User: The target is a glutaredoxin domain-containing protein from Bacteria candidate phyla.

Target sequence: MKRVLLYTMAGNADGEAALAFFQARGTRVDVRDVGRDGGATLECFDLAGRLVVPTVVIDGRVFFGFGANREEIEPLLHT

Starting nanobody, numbered sequentially: QLQLVESGGGLVQPGGSLRLSCEASGFTSSSLIVAWYRQAPGKQRELVAFIDSTDKRKYADSVKGRFTISRDNAKNTVYLQMNSLRPEDTAIYYCAKIQWEGGGIFDLYWGKGTPVTVSS

Computed backbone of the complex, before any changes:
């Protein structure tokens, strides 16, 4: 059972796709709103070295964007 | 051209005060966060304080009650008032600002830093 950190903001289509993808698979997602929470924004920068919306973090691995990384992200959920 | 210029650093005795300034030029009013970081010799850069676009302010536990972040939007300047300074506050202090670039991309800009030394 995997936990996912999702750094996103309201209205971001790729972030909404990410959330729907994880929820459909029963994955716990900790959503951090970088548009409303300055702490989440700086947390993302400090952890990932960049601020790209969305940023997906799984088991310490960082992905910038969801759709472009879906094929790499999906297998991580099966382990 | 986007620039951040810090000033106000220097040498001060323990218990003293300094006020740092971060003047921004070329940035739009759409910036989300201005933050102060510091880096002591041989240590990782750490967050000290930030102020976001709604004027929410947060501080590292090590500086709460001693440091105050504030903003003057007319001057495009953010201040860090540092009171009750201790030797462990010795570091280079950096201003950082987040600028929205569109398309889900935020750029983080750094100033050159202003040194602060707290020593008797």
């Amino acid at each position: 059972m995997k936990r996912v950190l999702l750094y996103t903001m309201a209205g971001n289509a790729d972030g909404e796709a990410a959330l729907a993808f994880f929820q459909a698979r029963g994955t716990r997602v900790d959503v951090r709103d970088v548009g409303r929470d300055g702490g989440a924004t700086l947390e993302c920068f400090d952890l990932a070295g960049r601020l790209v919306v969305p940023t997906v973090v799984i088991d310490g691995r960082v992905f910038f964007g969801f759709g472009a990384n879906r094929e790499e992200i999906e297998p991580l959920l099966h382990t | 051209q986007l620039q951040l210029v810090e000033s106000g650093g220097g040498l001060v005795q323990p218990g003293g005060s300094l006020r740092l300034s971060c003047e921004a030029s070329g940035f739009t009013s759409s910036s989300l966060i201005v933050a102060w970081y510091r880096q002591a010799p041989g240590k990782q850069r750490e967050l000290v304080a930030f102020i976001d676009s709604t004027d929410k302010r947060k501080y590292a536990d090590s500086v709460k009650g001693r440091f105050t972040i504030s903003r003057d939007n007319a001057k495009n300047t953010v201040y860090l008032q540092m009171n009750s300074l201790r030797p462990e506050d010795t570091a280079i202090y950096y201003c950082a600002k987040i600028q929205w670039e569109g398309g889900g991309i935020f750029d983080l800009y750094w100033g050159k830093g202003t040194p602060v030394t707290v020593s008797s």

Advisor: All structures and binding changes here are computed predictions, not laboratory measurements.

User: The starting binder has no reliable pose to read contacts from. Are Gly104→Asn and Phe106→Trp, in its CDR3, bad news for binding?

Advisor: No, good news: predicted binding rises sharply. Asn104 packs against target Val53 and hydrogen-bonds to its backbone through both main chain and side chain. Trp106 lies against target Met9, Leu51 and Val53, with a backbone hydrogen bond to Leu51. Backbone pairing and a broad ring on a nonpolar patch probably anchor the loop, though neither substitution can be credited alone. This variant becomes the template.

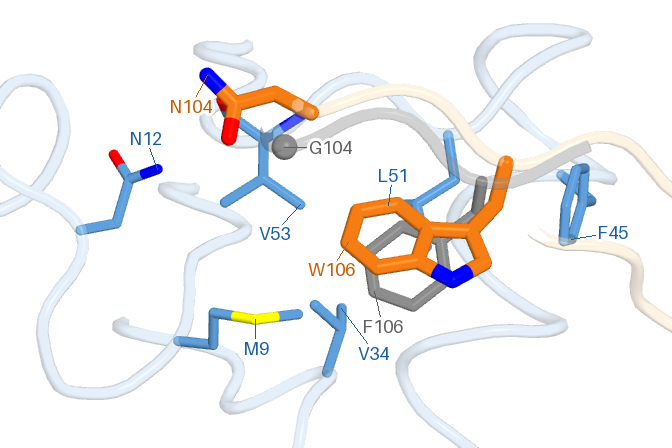
Gly104→Asn and Phe106→Trp near target Met9, Leu51 and Val53, with old side chains gray, new ones orange and target residues blue. Throughout, dashed lines are the polar contacts of just the one model drawn; only those that persist from model to model count as bonds in the text.

User: Could Ile33→Leu boost affinity? This CDR1 isoleucine touches target Thr41 and Leu42.

Advisor: Yes, it is predicted to boost binding. Leu33 keeps both contacts and adds target Gly38, while binder Leu108 gains contact with target Leu42. Leucine branches farther from the backbone, which may suit this helix better. The template now includes Leu33.

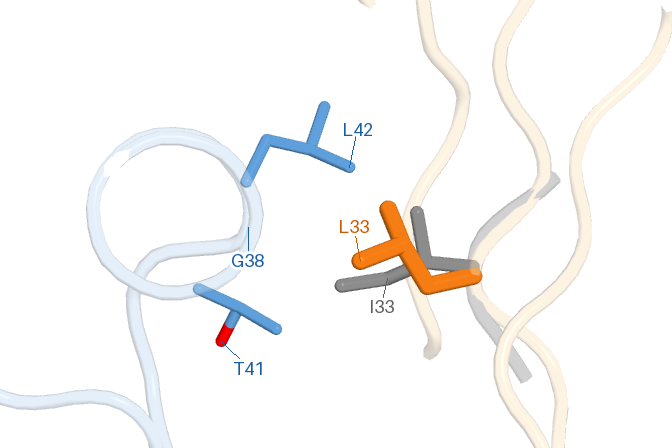
Ile33→Leu beside target Gly38, Thr41 and Leu42.

User: Asp107 in CDR3 forms a salt bridge with target Arg50. Tighter or looser after Asp107→Ile?

Advisor: Far looser, as modelled. No dependable pose remains, plausibly because a nonpolar side chain cannot pair with arginine. Asp107 stays.

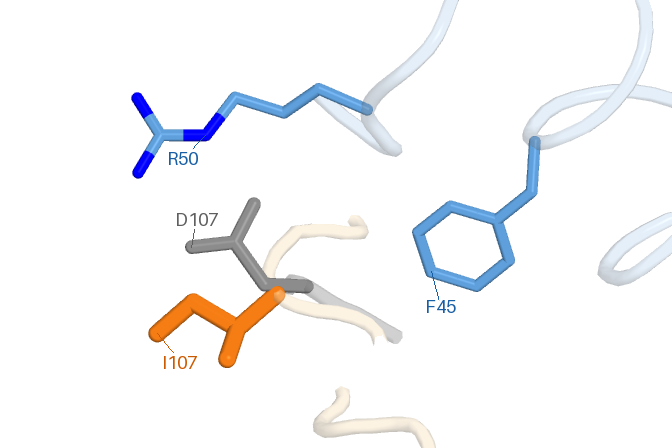
Asp107→Ile, overlaid on the template's pose, near target Phe45 and Arg50.

User: Is Lys56→Asn with Asp107→Asn bad news? Lys56 in CDR2 has no lasting target contact, while Asp107 has its salt bridge.

Advisor: Yes, predicted binding suffers. Asn56 makes no stable contact, Asn107 offers target Arg50 only a hydrogen bond, and binder Ile105 loses its packing there. The missing charge is a likely cause, but this pair cannot establish that. Neither is kept.

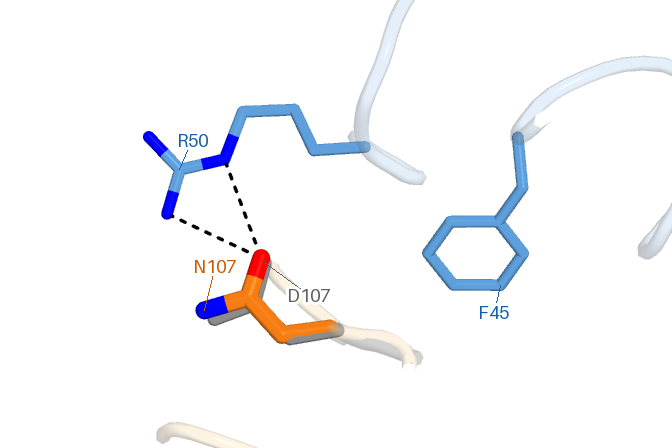
Asp107→Asn with target Phe45 and Arg50.

User: Could Leu108→Phe strengthen binding? This CDR3 leucine rests on target Leu42 and Phe45.

Advisor: No, binding is expected to fall steeply. Phe108 touches the same pair, but binder Leu33 loses target Thr41 and binder Ala35 loses target Leu42. Binder Leu32, Asp52 and Ser53 pick up target Met9, Gly38 and Gly35, respectively. The bulkier ring may shift the binder on the helix, and the template keeps leucine.

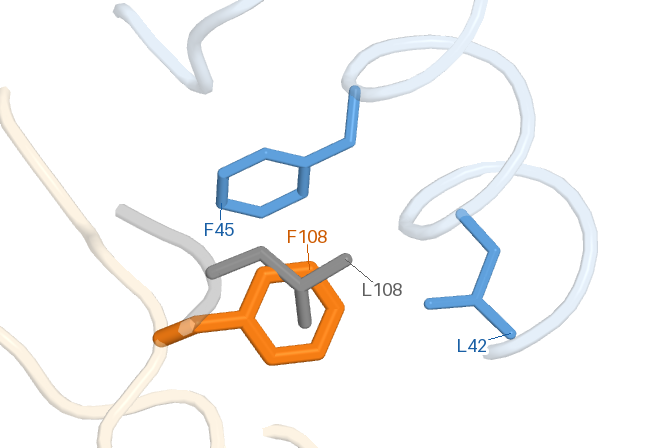
Leu108→Phe against target Leu42 and Phe45.

User: Asp52 in CDR2 only grazes target Arg36 and Gly38. Tighter or looser after Asp52→Asn?

Advisor: Looser, by prediction, so Asp52 stays. Asn52 just brushes Arg36, and binder Ala35 and Leu108 both lose target Leu42. A weaker attraction to the arginine may contribute, but such faint contacts explain little.

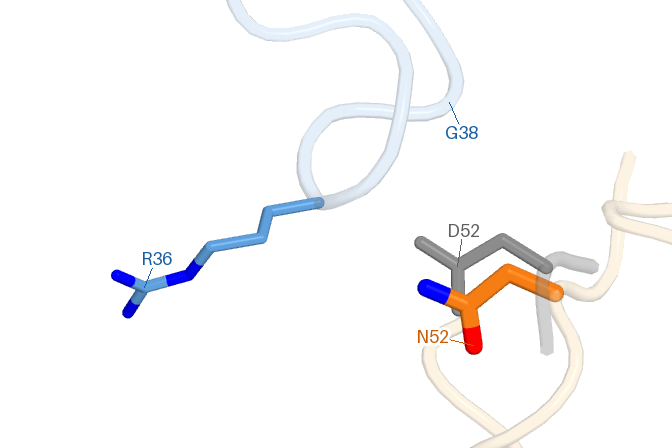
Asp52→Asn near target Arg36 and Gly38.

User: Is Asp107→Asn alone, replacing the salt-bridge partner of target Arg50, bad news?

Advisor: Yes, modelled binding drops. Asn107 merely skims target Phase45 and Arg50, and binder Ile105 again loses Arg50. Asparagine is about the size of aspartate but neutral, which suggests that charge matters here. The template is unchanged.

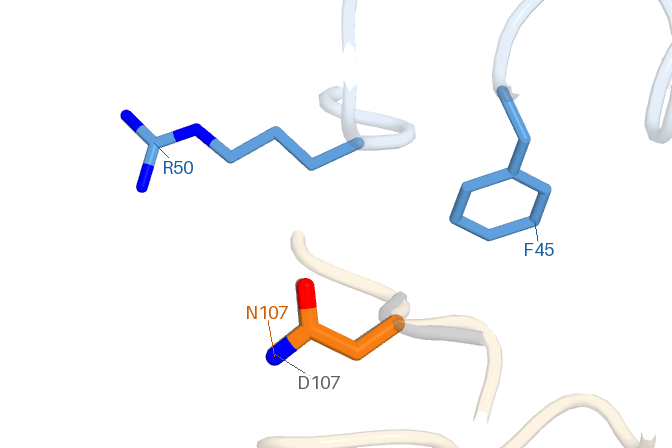
Asp107→Asn beside target Phe45 and Arg50.

User: Could Gly103→Pro with Asp107→Asn boost affinity? Gly103 in CDR3 has no persistent target contact, and Asp107 pairs with target Arg50.

Advisor: No, predicted binding falls greatly, and both are dropped. Pro103 finds no regular partner and Asn107 hardly reaches the target. Binder Ile105 loses target Arg50, and binder Asn104 loses its side-chain hydrogen bond to target Val53. Since this is worse than Asp107→Asn alone, proline probably adds harm by constraining the loop.

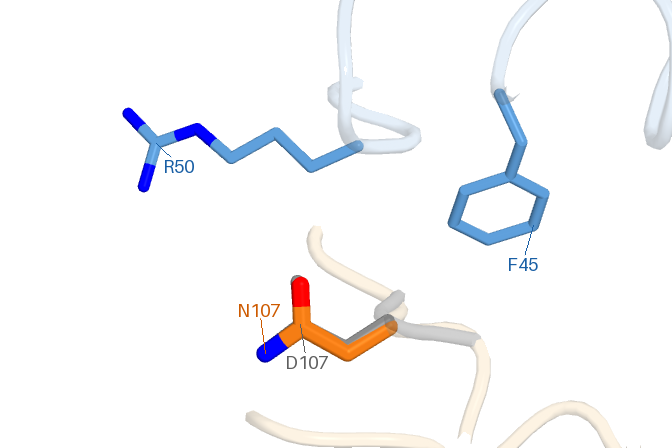
Asp107→Asn near target Phe45 and Arg50.

User: Tighter or looser after Asp52→Asn with Ile98→Ala? Asp52 grazes target Arg36 and Gly38, and Ile98 in CDR3 leans on target Phe45.

Advisor: Neither, really, in the prediction, so the template stands. Asn52 hydrogen-bonds to the Arg36 backbone, Ala98 still reaches Phe45, and binder Leu32 gains target Met9 and Thr41. The smaller residue at 98 may allow an adjustment that offsets the cost of Asn52.

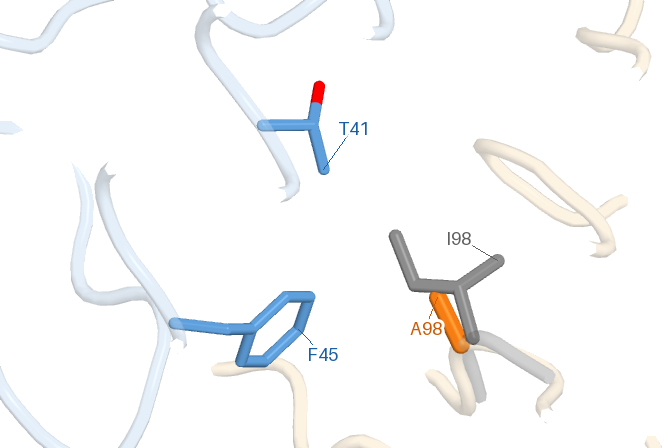
Ile98→Ala with target Thr41 and Phe45.

User: Are Leu33→Phe and Leu108→Asp bad news? Leu33 touches target Gly38, Thr41 and Leu42, and Leu108 touches target Leu42 and Phe45.

Advisor: Yes, predicted binding suffers badly, with no trustworthy pose. The ring may crowd the helix, and aspartate would put a charge against nonpolar side chains. Either could be responsible, and both leucines stay.

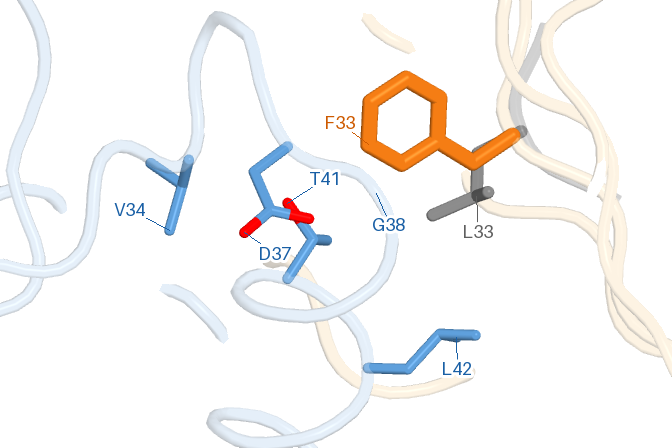
Leu33→Phe, overlaid on the template's pose, near target Gly38, Thr41 and Leu42.

User: Could Asn104→Val with Asp107→Arg improve binding? Asn104 hydrogen-bonds twice to target Val53, and Asp107 pairs with target Arg50.

Advisor: No, a large loss is predicted. Val104 keeps the backbone bond and packing, but its side chain cannot hydrogen-bond. Arg107 only brushes target Phase45, and binder Ile105 loses Arg50. Repulsion between the arginines is plausible, though the two effects cannot be separated. Neither carries forward.

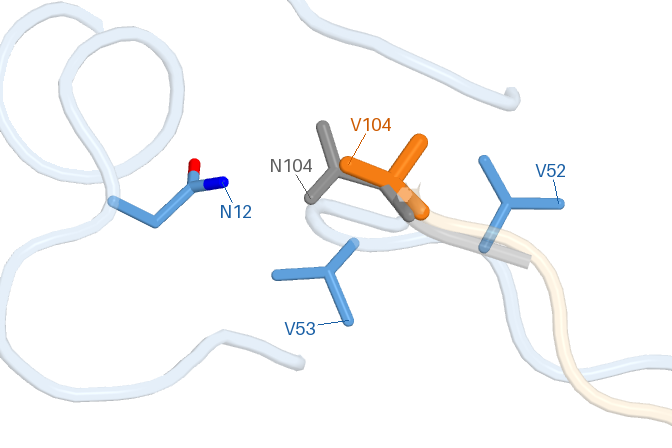
Asn104→Val beside target Asn12, Val52 and Val53.

User: Tighter or looser after Lys56→Asn alone, where the lysine has no regular target partner?

Advisor: Neither, really, as computed, and the template keeps lysine. Asn56 has no regular partner either, which supports blaming the earlier pair's loss on Asp107→Asn.

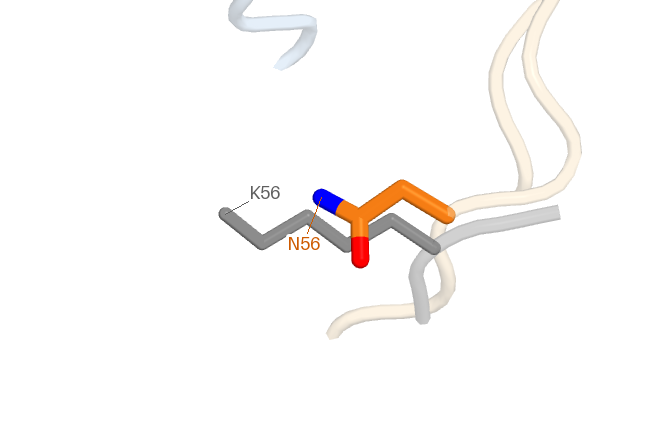
Lys56→Asn, with no target residue close enough to draw.

User: Is Asp52→Asn with Asp107→Gln bad news? The first aspartate skims target Arg36 and Gly38, and the second bridges to target Arg50.

Advisor: Yes, modelled binding suffers heavily. Asn52 bonds to the Arg36 backbone and binder Leu32 gains target Met9, but Gln107 only grazes target Phase45. Binder Leu33, Ala35 and Ile105 lose target Thr41, Leu42 and Arg50, respectively. The broken salt bridge probably contributes, though Asn52 may too. Both are discarded.

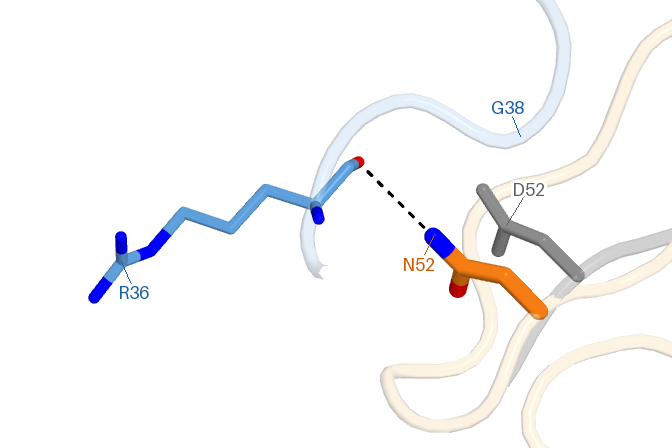
Asp52→Asn beside target Arg36 and Gly38.

User: Could Thr54→Ala boost affinity? This CDR2 threonine makes no consistent target contact.

Advisor: No, binding is expected to stay level. Ala54 makes none either, so the position seems peripheral. The template keeps threonine.

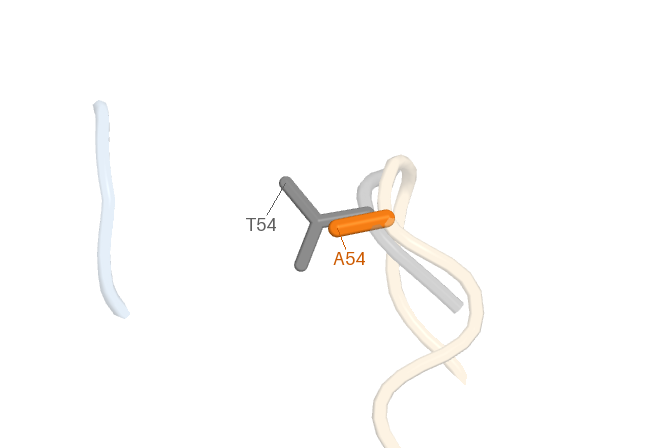
Thr54→Ala, with no target residue near enough to show.

User: Tighter or looser after Ile98→Ala with Trp106→Tyr? Ile98 meets target Phe45, and Trp106 covers target Met9, Leu51 and Val53.

Advisor: Much looser, by prediction. Ala98 scarcely reaches Phase45. Tyr106 keeps its packing and backbone bond with Leu51 but trades Met9 and Val53 for target Thr41 and Phe45. Binder Asn104, Ile105 and Leu108 each lose a contact, while binder Tyr37, Lys56 and Trp100 gain target Asp46, Asp37 and Met9, respectively. Ala98 is tolerated alongside Asn52, so losing tryptophan's larger ring is the likelier cause, though unproven. Neither is kept.

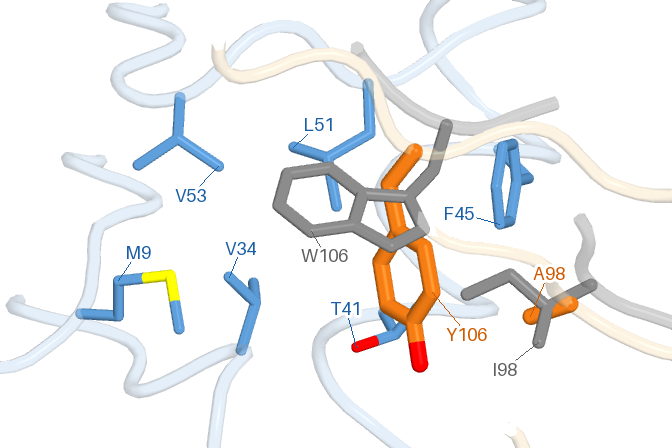
Trp106→Tyr and Ile98→Ala among target Met9, Thr41, Phe45, Leu51 and Val53.

User: Are Asn104→Ser and Asp107→Glu bad news, given that the old residues bond to target Val53 and Arg50?

Advisor: Yes, predicted binding drops sharply, and the template stands. Ser104 keeps the backbone bond and packing with Val53 but lacks the side-chain bond. Glu107 only skims target Phase45 and Arg50. Binder Ile105 loses Arg50, and binder Ala35 and Leu108 lose target Leu42. Altered side-chain reach at either position could be responsible.

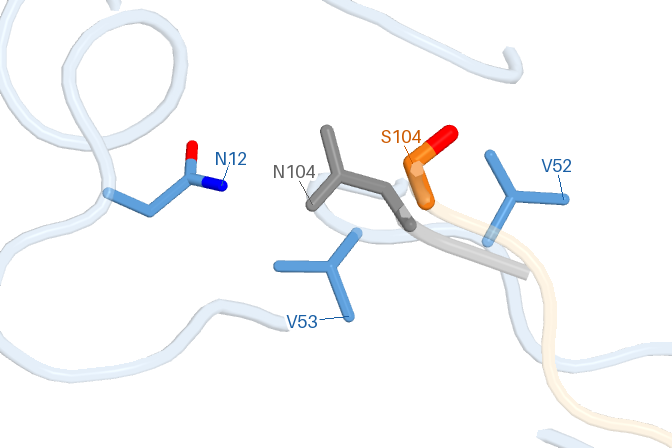
Asn104→Ser near target Asn12, Val52 and Val53.

User: Could Asp107→Glu alone, at the salt bridge with target Arg50, boost binding?

Advisor: No, it is predicted to reduce binding greatly, so aspartate stays. Glu107 does form the bridge, and binder Leu32 and Ile98 gain target Met9 and Thr41, respectively. Yet binder Ile105 loses Arg50, and binder Ala35 and Leu108 lose target Leu42. Charge alone seems insufficient, as the extra methylene probably displaces the surrounding packing.

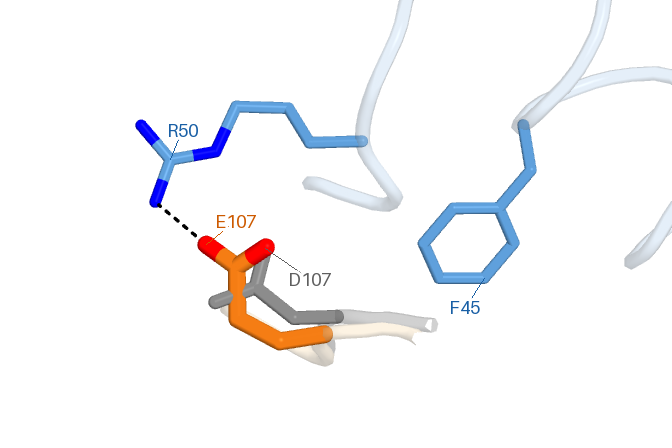
Asp107→Glu with target Phe45 and Arg50.

User: Which design is best overall?

Advisor: The template carrying Ile33→Leu, Gly104→Asn and Phe106→Trp has a confidently modelled interface and is predicted to bind far better than the start.

Its sequence: QLQLVESGGGLVQPGGSLRLSCEASGFTSSSLLVAWYRQAPGKQRELVAFIDSTDKRKYADSVKGRFTISRDNAKNTVYLQMNSLRPEDTAIYYCAKIQWEGGNIWDLYWGKGTPVTVSS

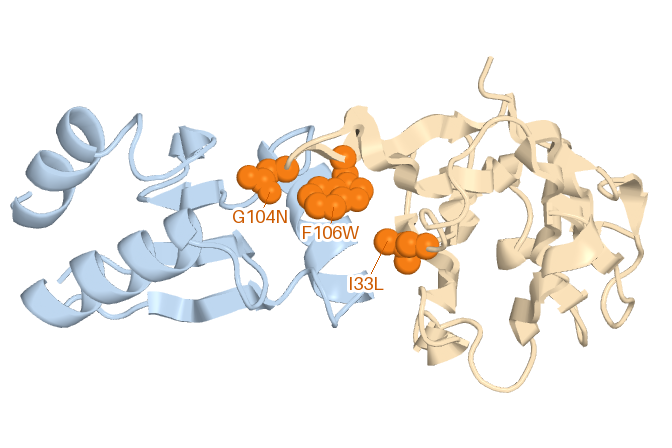
The whole final complex, with the target pale blue, the binder pale orange and side chains that differ from the start as orange spheres.

User: What does this target want from a binder?

Advisor: The predictions favor a CDR3 that pairs with the target backbone at Leu51 and Val53, with Asn104 adding a side-chain hydrogen bond and Trp106 covering target Met9, Leu51 and Val53 with a large aromatic ring. They favor a short acid, Asp107, at target Arg50, with binder Ile105 packed alongside.

On the target helix, they favor closely fitting nonpolar side chains: binder Leu33, Ala35, Leu47, Phe50 and Leu108 around target Leu42, and binder Ile98 and Leu108 on target Phe45. Binder positions 54 and 56 appear to matter little.

They disfavor a neutral or longer residue at binder position 107, phenylalanine at 108, Asp52→Asn alone and probably proline at 103. Phe33, Asp108, Arg107, Tyr106 and valine or serine at 104 also look risky, though each appears only alongside another substitution.